# Shaping a minibinder against a Deinococcus PqqD family protein

A methionine on a β-strand of the target, a PqqD family protein from Deinococcus, offers a partner both a backbone to pair with and a greasy side chain to cover. Our 76-residue minibinder starts with its own strand alongside it and two helices over the neighbouring surface. Every structure and binding effect described here is computed, not measured.

Target sequence: MWEAHPEVLVTDLGDELVLMHTGSSQMFQLNGSGRVVWQALPATTRQIASTLTGAFEVEDSQAERDADTLLADLEAKNLIQRR

Starting binder: SNKSPGAAFSFDLDKEEVTDDELKQLYKIYKKLIKKLIEKKLTKEAKEYKKKGDEAFKERKNPLKILKEIILVYQQ

Predicted structure:
Amino acid sequence: MWEAHPEVLVTDLGDELVLMHTGSSQMFQLNGSGRVVWQALPATTRQIASTLTGAFEVEDSQAERDADTLLADLEAKNLIQRR
Amino acid sequence: SNKSPGAAFSFDLDKEEVTDDELKQLYKIYKKLIKKLIEKKLTKEAKEYKKKGDEAFKERKNPLKILKEIILVYQQ
Repeated sequence: MWEAHPEVLVTDLGDELVLMHTGSSQMFQLNGSGRVVWQALPATTRQIASTLTGAFEVEDSQAERDADTLLADLEAKNLIQRR
Repeated sequence: SNKSPGAAFSFDLDKEEVTDDELKQLYKIYKKLIKKLIEKKLTKEAKEYKKKGDEAFKERKNPLKILKEIILVYQQ
């Protein structure tokens, strides 16, 4: 189960999100499917893949790979964590 | 995959040089943030940050400190 990191400040710009840690020197931008995935949190990888398949024209196996890739990227950036 | 839908684009406040592509991306975010301030009736703050931000973008200086300040004001 994935969840947003509690120190992340989220600004919703309508078609994209801007994310910041308090005290961080970095700012992040999520667009398109990244915004959709973020707003589905907290969620499992499978639930996120289902969200992608439901929102976009993508096959189940590709949605699973896209979810894995995105979640690994967000976790590496300390934007999400395991619950 | 060669393309990850929704990959997070990162920007670093401590970076001295920003690329043209980074400036274009930050400018889009900047305009939306100024609009958000106006929507919240923070017009004095929007005017002051617009002046600072327009100068930074014109001079091709890293605008991230200004963007971070706008976000913090908007979130209050």

Each step makes one mutation in the current lead, the best design up to that point.

## Step 1: Q75→H

Binder Q75, in helix 3, rests against target L9 and hydrogen-bonds to T11 and the backbone of V10. In the prediction, Q75→H appears to improve binding, and it becomes the current lead.

Histidine keeps all those interactions, perhaps presenting its polar atoms more rigidly. Elsewhere, binder L13 gains contact with target M20 and M27, and binder K36 bonds to the target's D12 backbone, while binder G6 and A8 lose contacts. The benefit may therefore not be purely local.

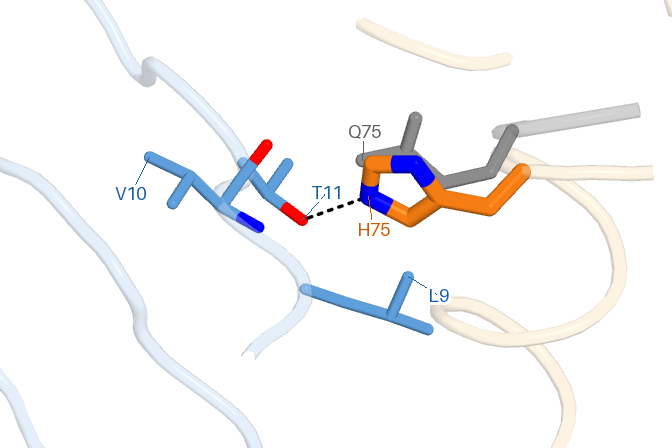
Q75→H beside target L9, V10 and T11, with the old side chain gray, the new one orange and target residues blue. Dashes in these pictures mark polar contacts in a single prediction; a bond that most other predictions lack is treated as absent in the text.

## Step 2: L33→W

Binder L33, in helix 1, only grazes target T11 and L13. The takeaway for L33→W is that predicted binding deteriorates, so leucine stays.

Tryptophan lies against target T11, L13 and V18, and binder L67 reaches target M27. The added contact does not explain the loss, though so large a ring may be awkward to accommodate here.

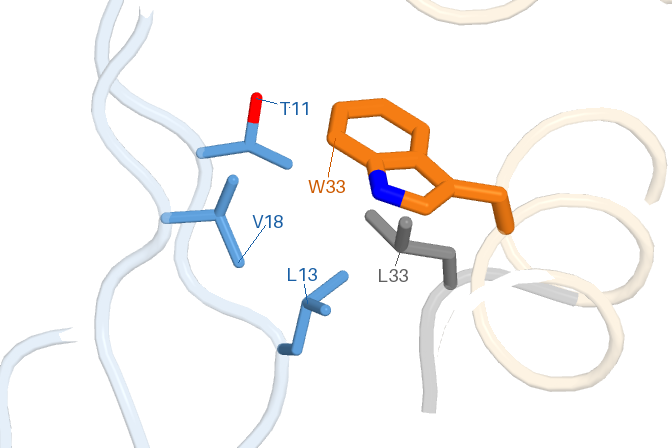
L33→W with target T11, L13 and V18.

## Step 3: L72→V

In helix 3, binder L72 leans on target M20. If we introduce L72→V, we see steady binding in the model, and the current lead is unchanged.

The shorter valine scarcely reaches M20, while binder H75 picks up contact with target V10. Full contact from position 72 seems dispensable, possibly because other binder residues also cover that methionine.

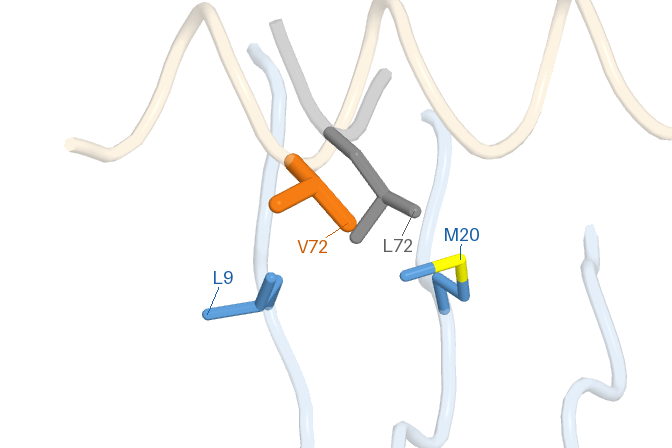
L72→V with target L9 and M20.

## Step 4: P5→Q

Binder P5, in the loop before the strand, brushes target D66, T69 and L70. The P5→Q variant has a predicted affinity similar to that of the current lead and is not carried forward.

Glutamine settles against target D66. A flexible polar chain may gain too little from that contact to matter.

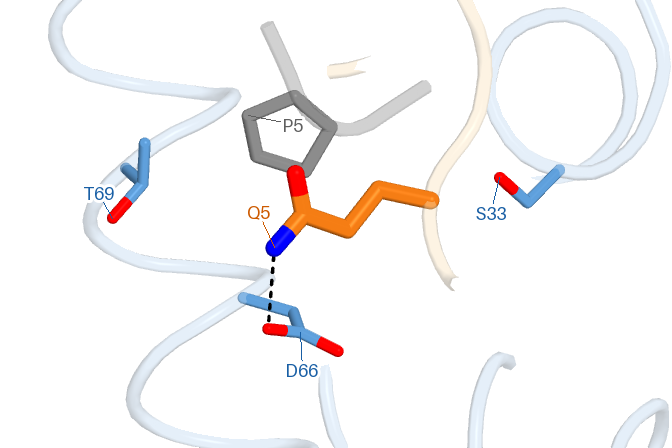
P5→Q with target S33, D66 and T69.

## Step 5: S10→M

On the binder's strand, S10 sits against target F28. For computed binding, S10→M is inconsequential, and we keep serine.

Methionine spreads across target M27, F28 and Q29 and makes a backbone hydrogen bond with M27, while binder P5 and A7 gain hydrophobic contacts. However, binder F9 loses its backbone bond to target Q29, and binder I29 loses touch with the same residue. The gains and losses plausibly cancel.

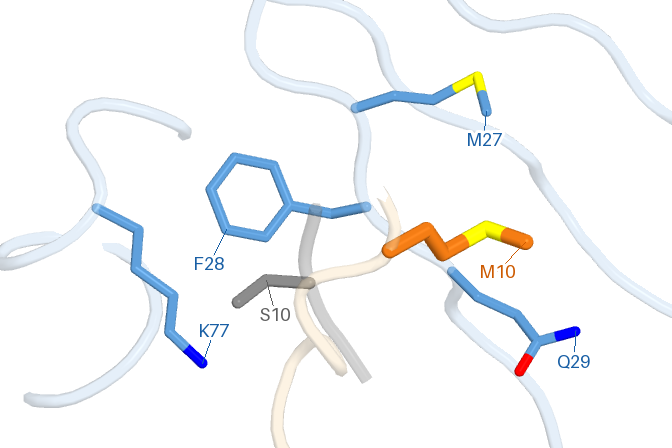
S10→M with target M27, F28, Q29 and K77.

## Step 6: I71→W

Binder I71, in helix 3, touches the target methionines M20 and M27. With I71→W, predicted affinity falls sharply, and isoleucine remains.

Tryptophan still meets both methionines, adds target V18 and L19, and hydrogen-bonds to T11. Those contacts alone would not suggest a large loss. My reading is that a space suited to isoleucine takes the bulky indole only with strain.

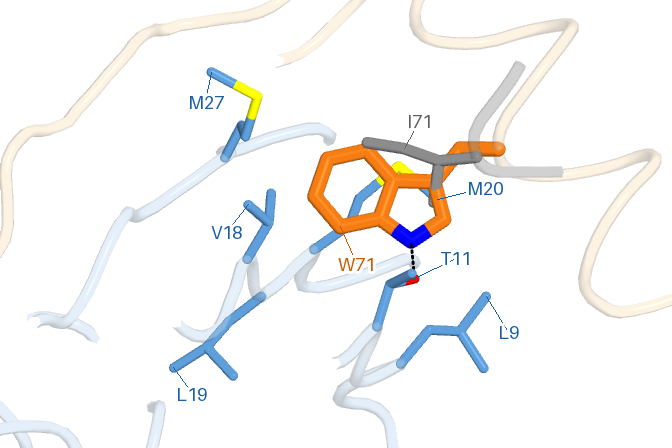
I71→W with target L9, T11, V18, L19, M20 and M27.

## Step 7: K36→Y

From helix 1, binder K36 lies along target L13 and hydrogen-bonds to the backbone of target D12. K36→Y appears to impair modelled binding, so it is set aside.

Tyrosine keeps the L13 contact but bonds to the backbone of target L13 and G14 instead. The mutation also removes a positive charge near the target's acidic D12, D15 and E16, which may be the real cost.

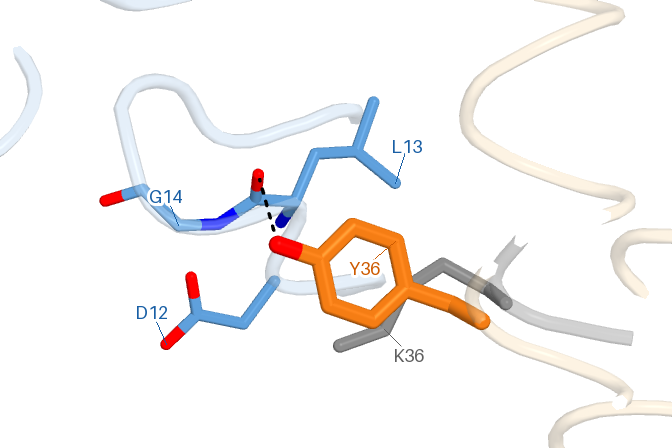
K36→Y with target D12, L13 and G14.

## Step 8: P5→S

Binder P5 still sits lightly against target D66, T69 and L70. For P5→S, the upshot is that predicted binding holds steady, and proline is retained.

The serine backbone hydrogen-bonds to target S33 and D66. Binder S4 also engages target V58 and D66, and binder G6 bonds to target S33. These new hydrogen bonds may do little more than replace bonds to water.

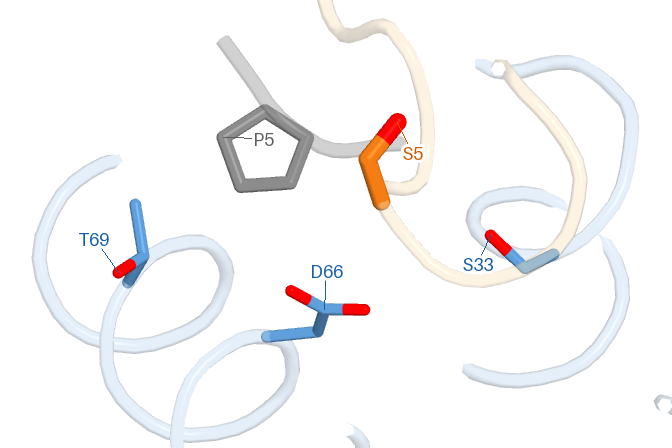
P5→S with target S33, D66 and T69.

## Step 9: F11→I

Binder F11, on the strand, pairs its backbone with target M27 and also rests against it. If we introduce F11→I, we see tighter predicted binding, and the mutation joins H75 in the current lead.

Isoleucine preserves both interactions, and binder P5 now presses on target L70. The local contacts do not explain the gain, but β-branched residues favor extended backbones, so isoleucine may steady the paired strand.

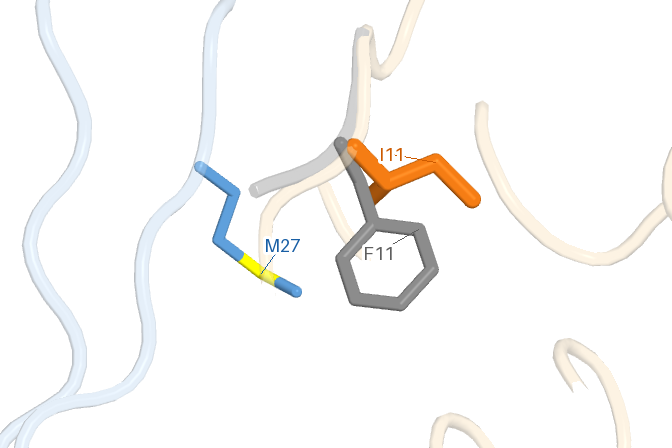
F11→I with target M27.

## Step 10: K32→R

Binder K32, in helix 1, touches target L13 and forms a salt bridge with E16. Against the current lead, the K32→R variant has similar computed affinity, so lysine stays.

Arginine bridges to both target D15 and E16, lies against L13 and E16, and bonds to the L13 backbone. Either residue supplies a positive charge, which may be what counts beside this acidic loop.

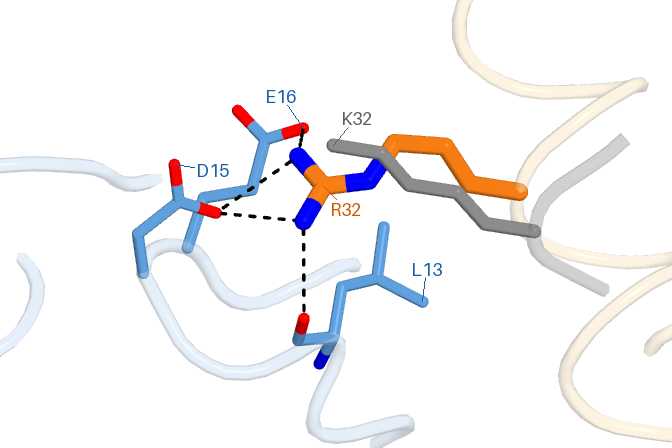
K32→R with target L13, D15 and E16.

## Step 11: D14→T

In the loop after the strand, binder D14 hydrogen-bonds to target S25. For predicted binding, D14→T makes no real difference and is not adopted.

Threonine gives up the bond and only skims S25, while binder K68 gains contact with target M20. Either the bond is worth little or the new contact offsets its loss.

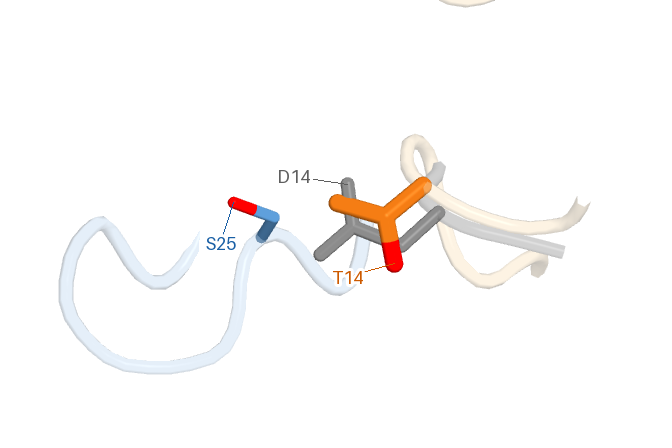
D14→T with target S25.

## Step 12: D14→H

We start again from binder D14 and its hydrogen bond to target S25. With D14→H, modelled affinity stays about where it was, and the current lead stands.

Histidine both bonds to S25 and rests on it, and binder K68 again meets target M20. Three quite different side chains fare alike, suggesting a permissive position.

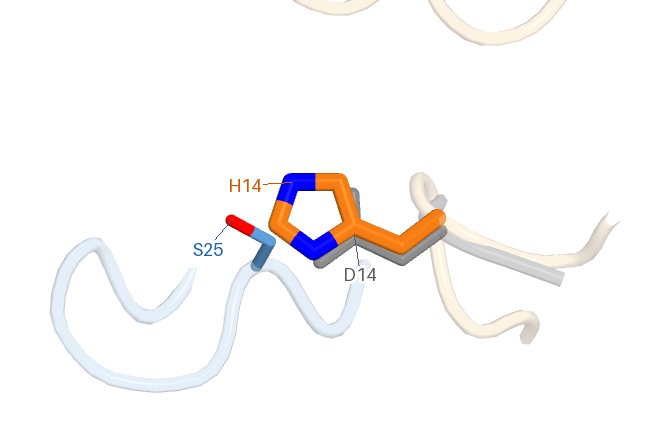
D14→H with target S25.

## Step 13: F9→Y

Binder F9, on the strand, covers target M27 and Q29 and pairs with the Q29 backbone. F9→Y appears to have no appreciable effect on predicted binding, so phenylalanine stays.

Tyrosine keeps both interactions with Q29 but loses close contact with M27, while binder Q25 gains a hydrogen bond to target Q29. The preserved ring and backbone pairing probably account for the tolerance.

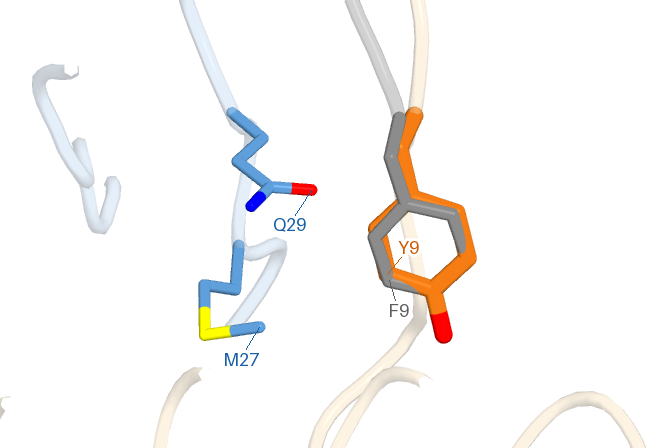
F9→Y with target M27 and Q29.

## Step 14: P5→S

With I11 in place, binder P5 sits more firmly against target D66 and L70. The takeaway for P5→S in this setting is that computed binding holds steady, and proline is kept.

This time serine only brushes target G34 and L70, while binder S4 takes up contact with target D66. The loop seems able to rearrange at little cost, which fits every substitution tried here.

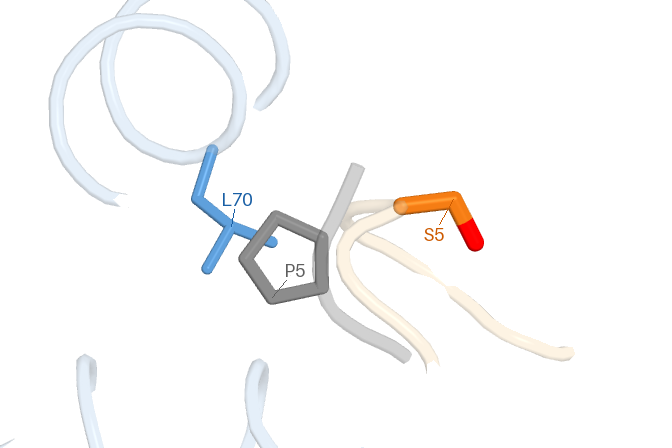
P5→S near target L70, with the old binder laid onto the new pose.

## Step 15: A7→I

Binder A7, just before the strand, makes only glancing contact with target Q29. Introducing A7→I gives tighter binding in the model, and this variant becomes the current lead.

Isoleucine nestles among F28 and L30 on the target's strand and L74 and K77 on its helix. Binder S4 and G6 also gain backbone hydrogen bonds to target N31. The larger side chain likely fills a hydrophobic patch beyond alanine's reach and anchors the loop.

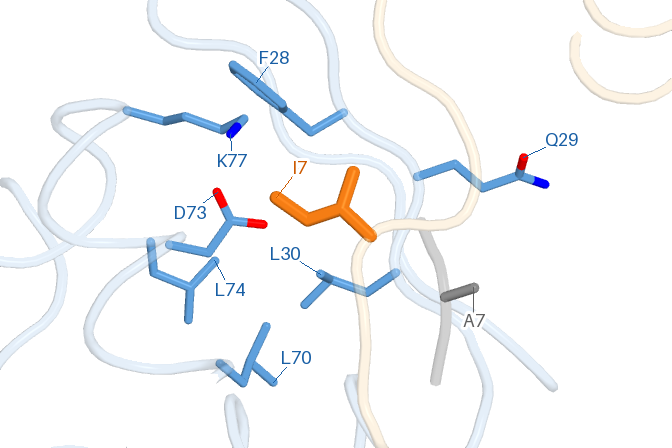
A7→I with target F28, Q29, L30, L70, D73, L74 and K77.

## Step 16: L13→Q

The binder's own L13, just past the strand, contacts target M20, S25 and M27 and pairs with the S25 backbone. For predicted binding, L13→Q is harmful, so leucine is retained.

Glutamine touches only S25, without the backbone bond. Binder D12 and D14 lose their hydrogen bonds to target Q26 and S25, although binder K68 reaches target M20. A polar amide probably suits the methionines poorly, loosening this end of the strand.

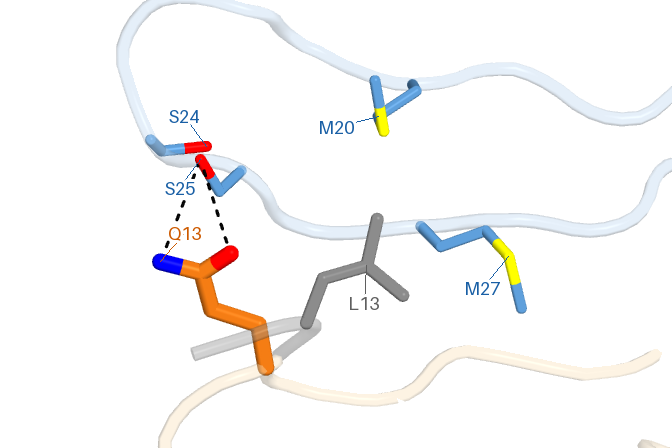
L13→Q with target M20, S24, S25 and M27.

## The best design and what the target wants

The best design combines Q75→H, F11→I and A7→I. It is predicted to bind far better than the start, and its interface is modelled with confidence.

Final binder: SNKSPGIAFSIDLDKEEVTDDELKQLYKIYKKLIKKLIEKKLTKEAKEYKKKGDEAFKERKNPLKILKEIILVYHQ

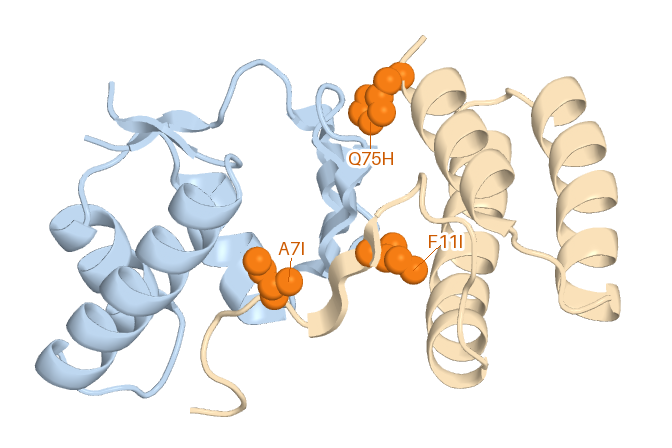
The final complex, with the target pale blue, the binder pale orange and side chains that differ from the start as orange spheres.

The predictions favor a binder whose backbone pairs along the target from S25 to N31, with a hydrophobic anchor near each end: isoleucine at binder position 7 against target F28, L30 and L74, and leucine at position 13 against target M20 and M27. Between them, position 11 does better with isoleucine than phenylalanine, while position 9 accepts phenylalanine or tyrosine.

On the binder's helices, the models favor histidine over glutamine at 75, medium-sized aliphatic side chains at 33 and 71, and lysine over tyrosine at 36, with either lysine or arginine at 32 beside the acidic loop. Positions 5, 10, 14 and 72 tolerate the mutations tried, although P5 was varied only before it settled against target V37 and L52 in the final model.

The predictions argue against tryptophan at 33 and especially at 71, and against polar glutamine at 13. They also give no reason to enlarge a side chain just to add contacts: extra bulk seems to help where a hydrophobic patch has room for it.